User: The target is a DUF1934 family protein: MNVWVTTEQKVDQNNEVKTYRNEVEGTLKQRRVPYISYTEVLDAEQVEVRVKMDIEGIRITRHGAIRMDFLFVYGTTTQNVYTTPAGRSVMDVTTTKLDYKAWDSGGRLVIHYKLSEHGADLGQFKYQLDYKEITI

The starting nanobody is: EVQLVESGGGVVQPGGSLRLSCAASGFILSNYIMYWYRQAAGIERELIASIFVSGIINYVDSVKGRFTISRDNSENTMYLQMNSLRAEDTGLYYCATIRFLGLLIEMVWGQGTLVTVSS

Backbone model:
């Protein structure tokens, strides 16, 4: 099914809050769990993003020059691999809010989380994804 | 805000040496994986060296034993010491890092510094 995907990402780093918004056509598939696929453009790079909405957690993967595979589990810190041109590294993700609601023509995913690596605090983040069925 | 500035490029004879610098601003360099890339004319950028947060260092085979990556945390600067330079080392040299904006991830590049090895 084709959907309009709207993402809003609030980034709280270095005593500064920035908001990033994107709107793009994507797909929603109903397999064992619902998952959304869309292409994100950042600094002229096209990046494939997949969001799997499982009952146990939300898994988000990004496929670009940097690949990441992050698992969000409410109230938990997870260790998540990302892959650079130089090899693999690990990111700690602490999920403080995880809310998914779906209705007949769309849905909303909200994730609040913190990132750290080797004890370095990388900031606090809010991810919101809205999707809406595309009708002809 | 987040910037990388390379310096130290120039013209040298074969067998000569150069030291490149990569000055970082807007972030603490030692908290991120840092890279050196080079680009010869008509070729894609090539990763040549990296230093991880842990201090682990990697080199590609073509520069191993001749090039040394290092960093100085007090100056927030990374270096590339290039020894025994060859004509094939000619190119534009870039430093780079990864900027994590949550699920938004971007490579950050310097402007590059030119190294020319010719007799």
């Amino acid at each position: 099914m084709n959907v309009w995907v709207t993402t809003e990402q609030k980034v709280d780093q270095n005593n500064e809050v920035k908001t990033y918004r994107n709107e793009v056509e994507g797909t929603l598939k109903q397999r064992r769990v619902p998952y959304i696929s869309y292409t994100e453009v950042l600094d002229a790079e096209q990046v494939e993003v997949r969001v799997k909405m499982d009952i146990e957690g939300i898994r988000i993967t990004r496929h670009g020059a940097i690949r990441m595979d992050f698992l969000f589990v409410y109230g938990t810190t997870t260790q998540n691999v990302y892959t650079t041109p130089a090899g693999r590294s690990v990111m700690d993700v602490t999920t403080t809010k995880l809310d998914y609601k779906a209705w007949d023509s769309g849905g909303r995913l909200v994730i609040h989380y913190k990132l750290s690596e080797h004890g370095a605090d990388l900031g606090q983040f809010k991810y919101q994804l809205d999707y809406k069925e595309i009708t002809i | 805000e987040v910037q990388l500035v390379e310096s130290g490029g120039g013209v040298v004879q074969p067998g000569g040496s150069l030291r490149l610098s990569c000055a970082a601003s807007g972030f603490i360099l030692s908290n991120y994986i840092m890279y050196w890339y080079r680009q010869a004319a008509g070729i894609e950028r090539e990763l040549i060296a990296s230093i991880f947060v842990s201090g682990i260092i990697n080199y590609v085979d073509s520069v191993k034993g001749r090039f040394t990556i290092s960093r100085d945390n007090s100056e927030n600067t990374m270096y590339l010491q290039m020894n025994s330079l060859r004509a094939e080392d000619t190119g534009l040299y870039y430093c780079a890092t990864i900027r994590f904006l949550g699920l938004l991830i971007e490579m950050v590049w310097g402007q590059g510094t030119l190294v020319t090895v010719s007799s």

Model: All structures and binding effects here are computed predictions that would need experimental testing.

User: Numbering each chain sequentially, should the nanobody's p.Leu29Phe variant be considered a downgrade from the start?

Model: Yes, a predicted downgrade. Leu29 in CDR1 has no consistent target contact, and the phenylalanine variant cannot be placed reliably, so contacts do not explain the loss.

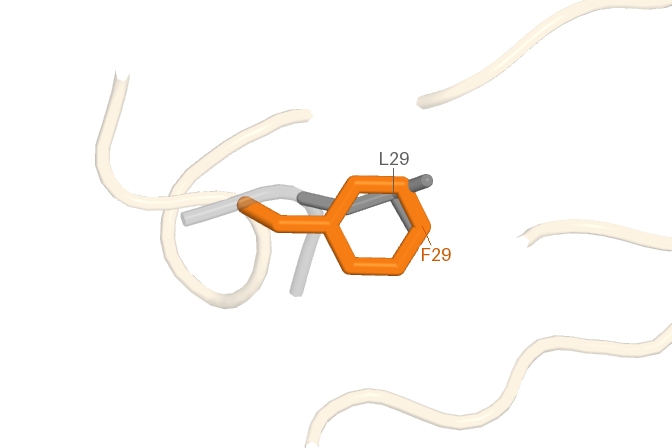
p.Leu29Phe is overlaid on the earlier pose, with the old side chain gray and the new orange; target residues, blue elsewhere, are too distant to appear. The close-ups each come from a single predicted structure, whose polar contacts are dashed; the text counts only contacts that most of the models share.

User: Is p.Phe100Gly predicted to bind more strongly than the running best?

Model: No, weaker in the model. Phe100 in CDR3 rests against target Tyr82 and Met91, and its backbone hydrogen-bonds to target Gln13. Glycine removes the ring, probably costing that hydrophobic packing, and no dependable pose emerges.

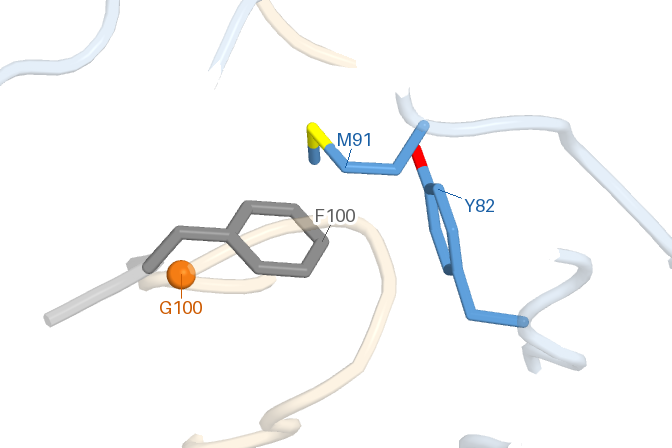
p.Phe100Gly is overlaid on the earlier pose beside target Tyr82 and Met91.

User: Does predicted binding get worse or better with p.Leu104Tyr?

Model: Worse, most likely. Leu104 in CDR3 lies against target Gln9 and Tyr20. The larger tyrosine may be hard to accommodate in this version of the loop, but its placement is uncertain.

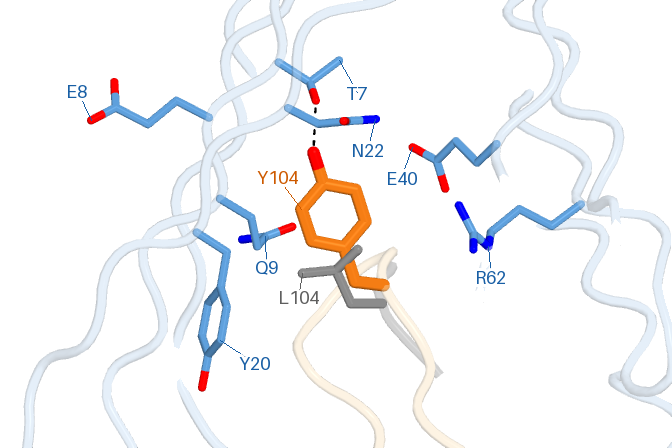
p.Leu104Tyr is shown with target Gln9, Tyr20, Glu40 and Arg62.

User: Is p.Asn31Phe + p.Phe100Pro a downgrade?

Model: Yes, a computed downgrade, so the start remains the running best. Asn31 in CDR1 originally touches target Ala120, and the variant has no trustworthy pose. Losing the Phe100 ring could again matter, though the two substitutions cannot be separated.

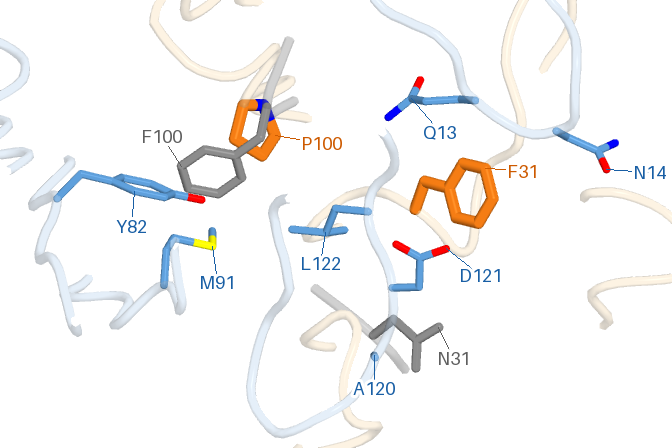
p.Asn31Phe + p.Phe100Pro appears with target Tyr82, Met91 and Ala120.

User: Is p.Ile105Thr expected to be a stronger binder?

Model: Yes, predicted stronger, and it becomes the running best. Ile105 in CDR3 contacts target Ile66 and Met68. Threonine keeps only Ile66, while binder Leu103 gains target Phe70. The smaller side chain may let the neighboring loop settle better into its hydrophobic site.

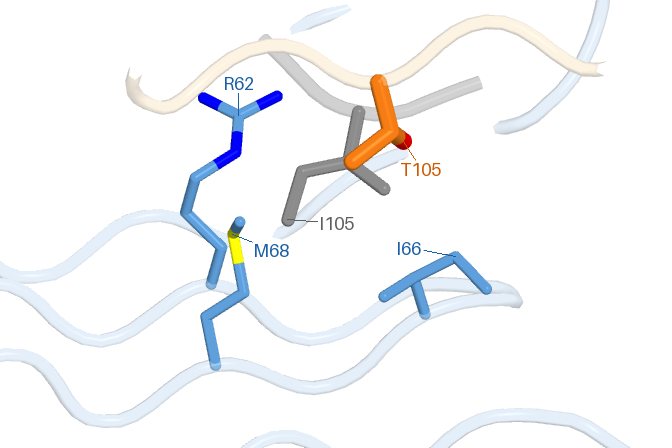
p.Ile105Thr is shown with target Arg62, Ile66 and Met68.

User: Does modelled binding get worse or better with p.Val53Asn?

Model: Most likely neither, so valine stays. Val53 in CDR2 leans on target His118, whereas asparagine touches and hydrogen-bonds to both target Glu117 and His118. Those bonds may only repay the cost of taking polar groups out of water.

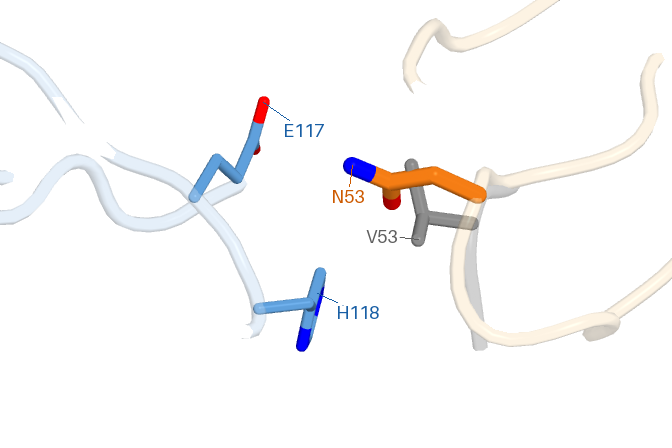
p.Val53Asn appears beside target Glu117 and His118.

User: With Thr105 now in the binder, is p.Leu104Tyr a downgrade?

Model: No, essentially a lateral move in the predictions, and leucine stays. Tyrosine keeps target Gln9, trades Tyr20 for Arg62, and hydrogen-bonds to target Thr7 and Glu40. The binder's Leu103 backbone also gains a bond to Gln9. Since the same substitution fares worse alongside Ile105, its effect appears to depend on its neighbor.

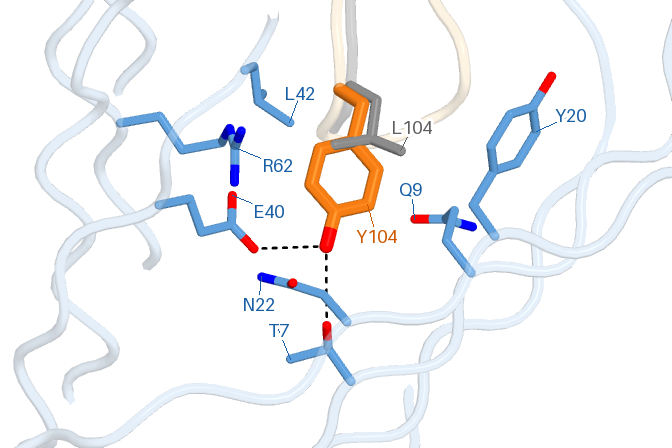
p.Leu104Tyr is shown with target Thr7, Gln9, Tyr20, Glu40 and Arg62.

User: Is p.Ser50Leu predicted to bind more strongly?

Model: No, it is computed to be weaker. Ser50 in CDR2 only grazes target Ala86. Leucine makes fuller contact, but binder Leu47 loses target Pro85 and binder Phe52 loses Ala86. The added bulk seems to displace its neighbors from this target loop.

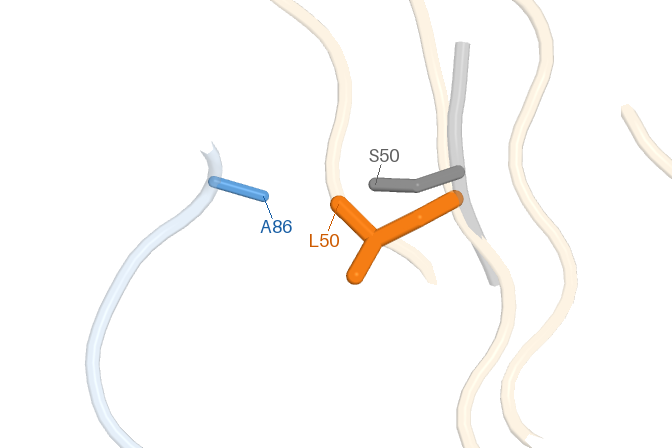
p.Ser50Leu appears beside target Ala86.

User: Should p.Leu101Pro + p.Leu104Asp be considered a downgrade?

Model: Yes, a predicted downgrade. In CDR3, Leu101 contacts target Val11 and Tyr20, while proline meets target Tyr82 in a shifted pose. Asp104 still touches Tyr20 and hydrogen-bonds to target Gln9, but brings its negative charge near target Glu40. Lost hydrophobic packing and charge repulsion could both contribute.

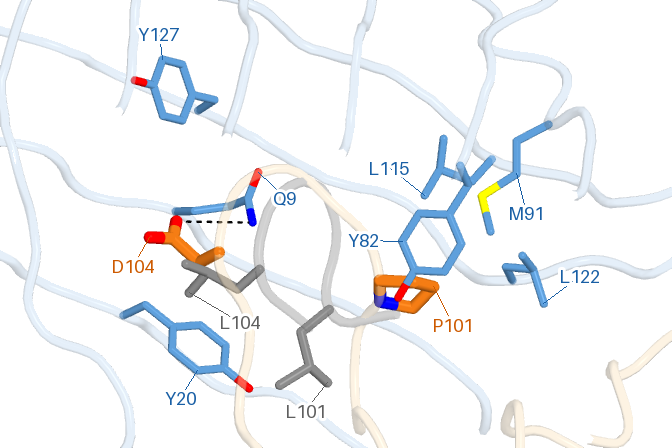
p.Leu101Pro + p.Leu104Asp is shown with target Gln9, Tyr20 and Tyr82.

User: Is p.Asn31Phe + p.Leu103Phe a stronger binder in the model?

Model: No, predicted weaker. Leu103 in CDR3 nestles among target Ile60, Arg62, Phe70, Phe72 and Tyr127. Phenylalanine trades the Arg62 and Phe70 packing for target Tyr113, and its backbone bonds to target Gln9 instead of Tyr113. Binder residue 31 moves from target Ala120 to Gln13 and Asn14, the pose shifts, and binder Phe100 loses its backbone bond to Gln13. Either new ring could be responsible.

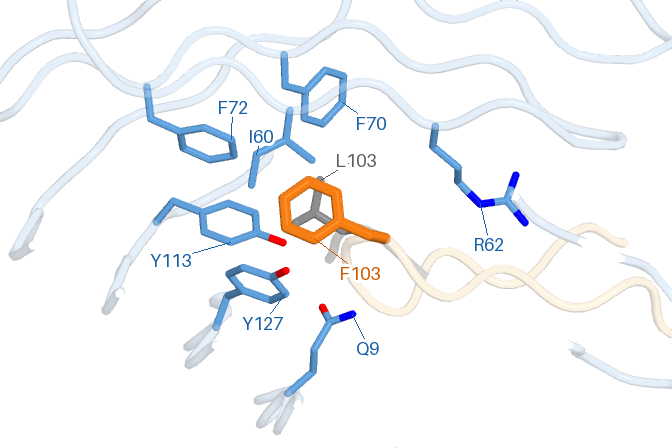
p.Leu103Phe appears among target Ile60, Phe70, Phe72, Tyr113 and Tyr127.

User: Does predicted binding get worse or better with p.Leu101Pro alone?

Model: Far worse, most likely, with no reliable pose. Proline removes the leucine that covers target Val11 and Tyr20 and also constrains the backbone. Either effect might unseat CDR3.

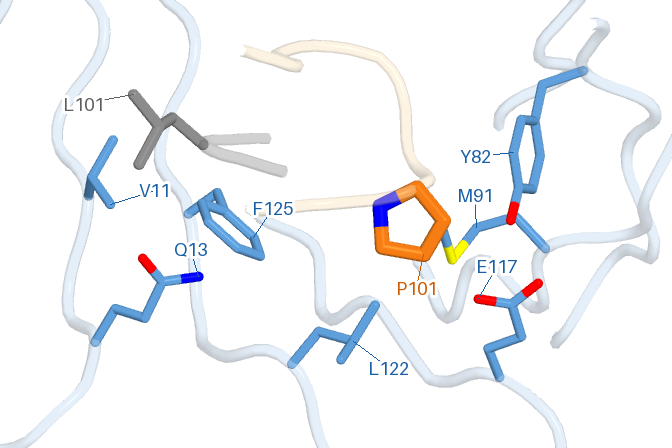
p.Leu101Pro is overlaid on the earlier pose near target Val11, Gln13 and Tyr82.

User: Is p.Gly102Asp + p.Thr105Glu a downgrade?

Model: Yes, a large predicted downgrade. Gly102 in CDR3 brushes target Met68, Tyr113, Leu115 and Phe125, while binder Thr105 touches target Ile66. The variant cannot be positioned with confidence, but these largely nonpolar surroundings probably suit carboxylates poorly.

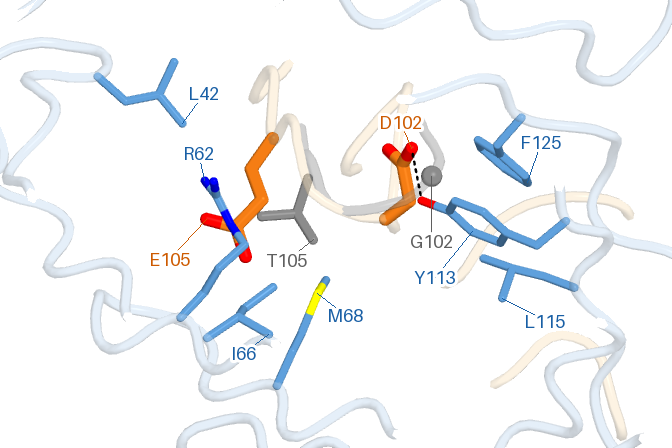
p.Gly102Asp + p.Thr105Glu is shown with target Ile66, Met68, Tyr113 and Phe125.

User: Is p.Ile33Met + p.Gly102Leu expected to bind more strongly?

Model: No, far weaker in the model, and its pose is uncertain. Ile33 in CDR1 originally contacts target Tyr82. Both charged and hydrophobic replacements for binder Gly102 accompany large losses, suggesting little room for a side chain, although neither is tested alone.

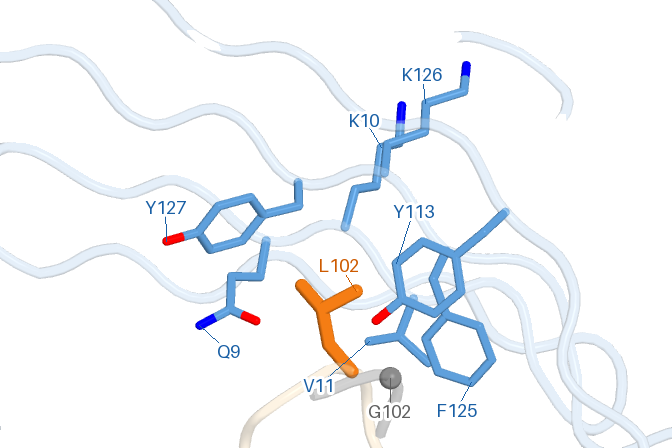
p.Gly102Leu appears with target Val11, Tyr113, Phe125 and Tyr127.

User: Does computed binding get worse or better with p.Phe100Trp?

Model: Most likely neither, so the running best still carries only p.Ile105Thr. Tryptophan keeps phenylalanine's contacts with target Gln13, Met68, Tyr82 and Met91, adding Phe70, Leu115 and Leu122. The site seems to accept either aromatic ring, with no predicted reward for the extra surface.

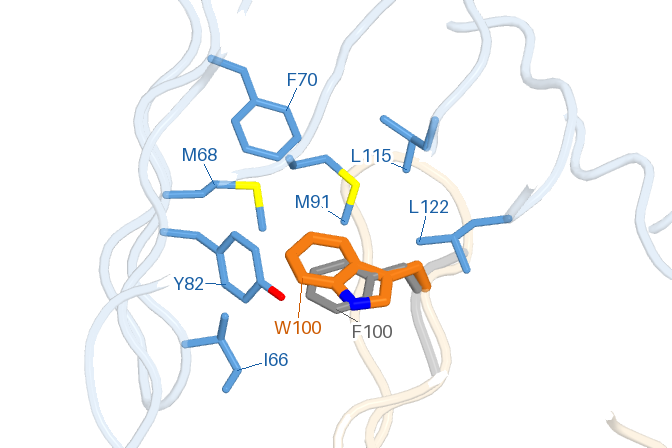
p.Phe100Trp is shown among target Met68, Phe70, Tyr82, Met91 and Leu115.

User: Should p.Ile28Thr + p.Tyr32Pro be considered a downgrade?

Model: No, a predicted upgrade, and both CDR1 substitutions carry forward. Ile28 has no lasting target contact, whereas threonine touches target Asn14 and hydrogen-bonds to it through backbone and side chain. Pro32 retains tyrosine's contact with target Leu122, while binder Phe52 moves from target Ala86 to Tyr82 and Ser89. The new bonds or a stiffer loop could help, but this pair does not distinguish them.

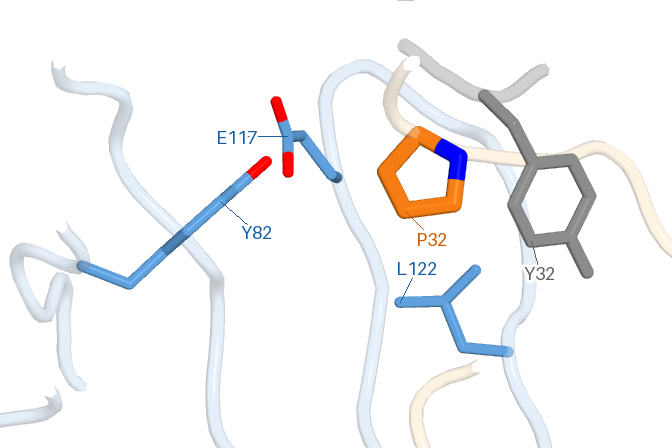
p.Tyr32Pro appears with target Tyr82, Glu117 and Leu122.

User: Is p.Ile98Asn predicted to be stronger than that running best?

Model: Yes, stronger in the model, and it is kept. Ile98 in CDR3 touches target Ile66 and Thr84, and asparagine retains only Ile66. However, binder Tyr35 and Leu47 gain target Pro85, and binder Phe100 gains Ile66. A less bulky, polar residue may let the surrounding interface close up.

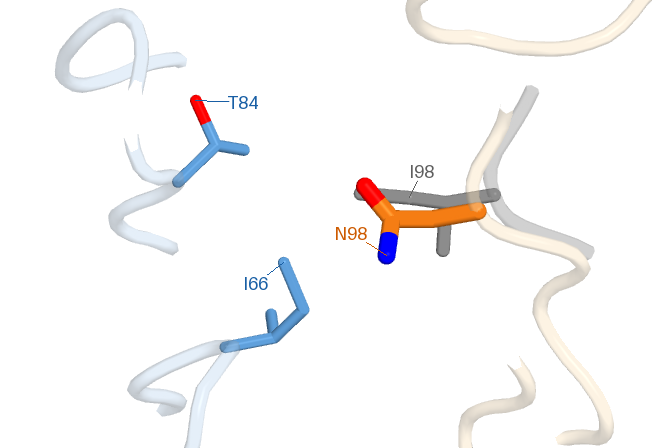
p.Ile98Asn is shown beside target Ile66 and Thr84.

User: Does predicted binding get worse or better with p.Pro32Tyr?

Model: Far worse, most likely, so proline stays. Pro32 now sits against target Met91 and Leu122, whereas the restored tyrosine hydrogen-bonds to target Asn14. Binder Tyr35, Phe100 and Leu103 lose packing with target Pro85, Ile66 and Arg62, respectively. This reversal isolates proline as important in this background, perhaps because its compact ring fits the nonpolar patch and steadies CDR1.

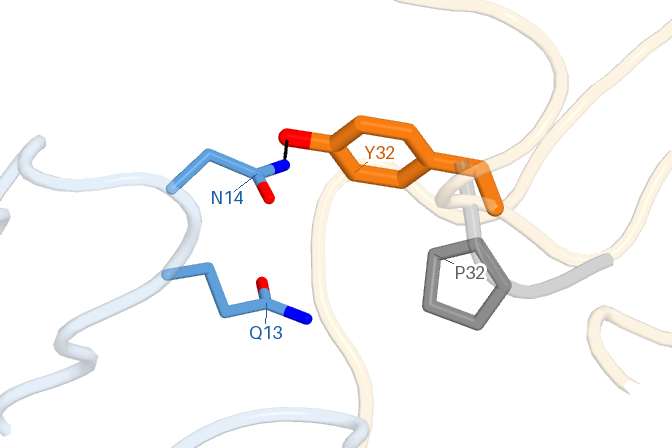
p.Pro32Tyr appears near target Gln13 and Asn14, with the old binder overlaid on the new pose.

User: Which design is best overall, and what does this target want from a binder?

Model: The best is p.Ile28Thr + p.Tyr32Pro + p.Ile98Asn + p.Ile105Thr, predicted to bind far better than the start: EVQLVESGGGVVQPGGSLRLSCAASGFTLSNPIMYWYRQAAGIERELIASIFVSGIINYVDSVKGRFTISRDNSENTMYLQMNSLRAEDTGLYYCATNRFLGLLTEMVWGQGTLVTVSS

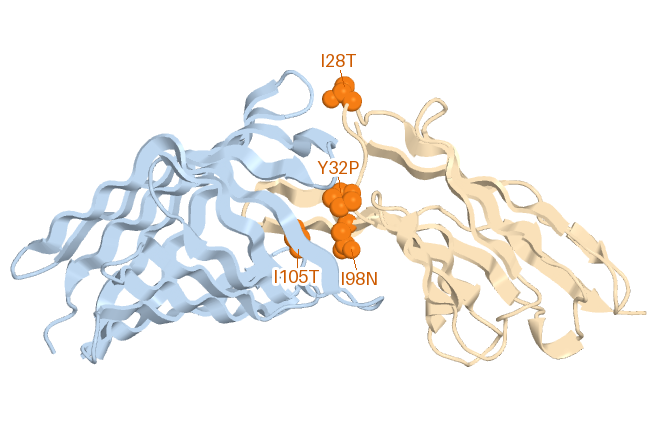
The final complex shows the target in pale blue and the binder in pale orange, with substituted side chains as orange spheres.

The predictions favor a hydrophobic CDR3 core lying on the target's strands. That means an aromatic residue at binder position 100 against target Tyr82 and Met91, and leucines at binder positions 101 and 104 around target Tyr20. Binder Leu103 fits among target Ile60, Phe70, Phe72 and Tyr127, with backbone bonds to Arg62 and Tyr113. Keeping that leucine and the tiny Gly102 looks preferable, though the evidence for both comes from paired substitutions.

Around this core, the predictions favor compact binder residues: Pro32 against target Met91 and Leu122, Asn98 and Thr105 beside target Ile66, and possibly Thr28 bonding to target Asn14. They disfavor removing the binder's ring at 100, proline at 101, leucine's bulk at 50 and, less certainly, acidic residues at 102, 104 and 105. Extra contacts alone do not ensure better predicted binding, and a side chain that gives up a contact can be favored when its neighbors fit more closely.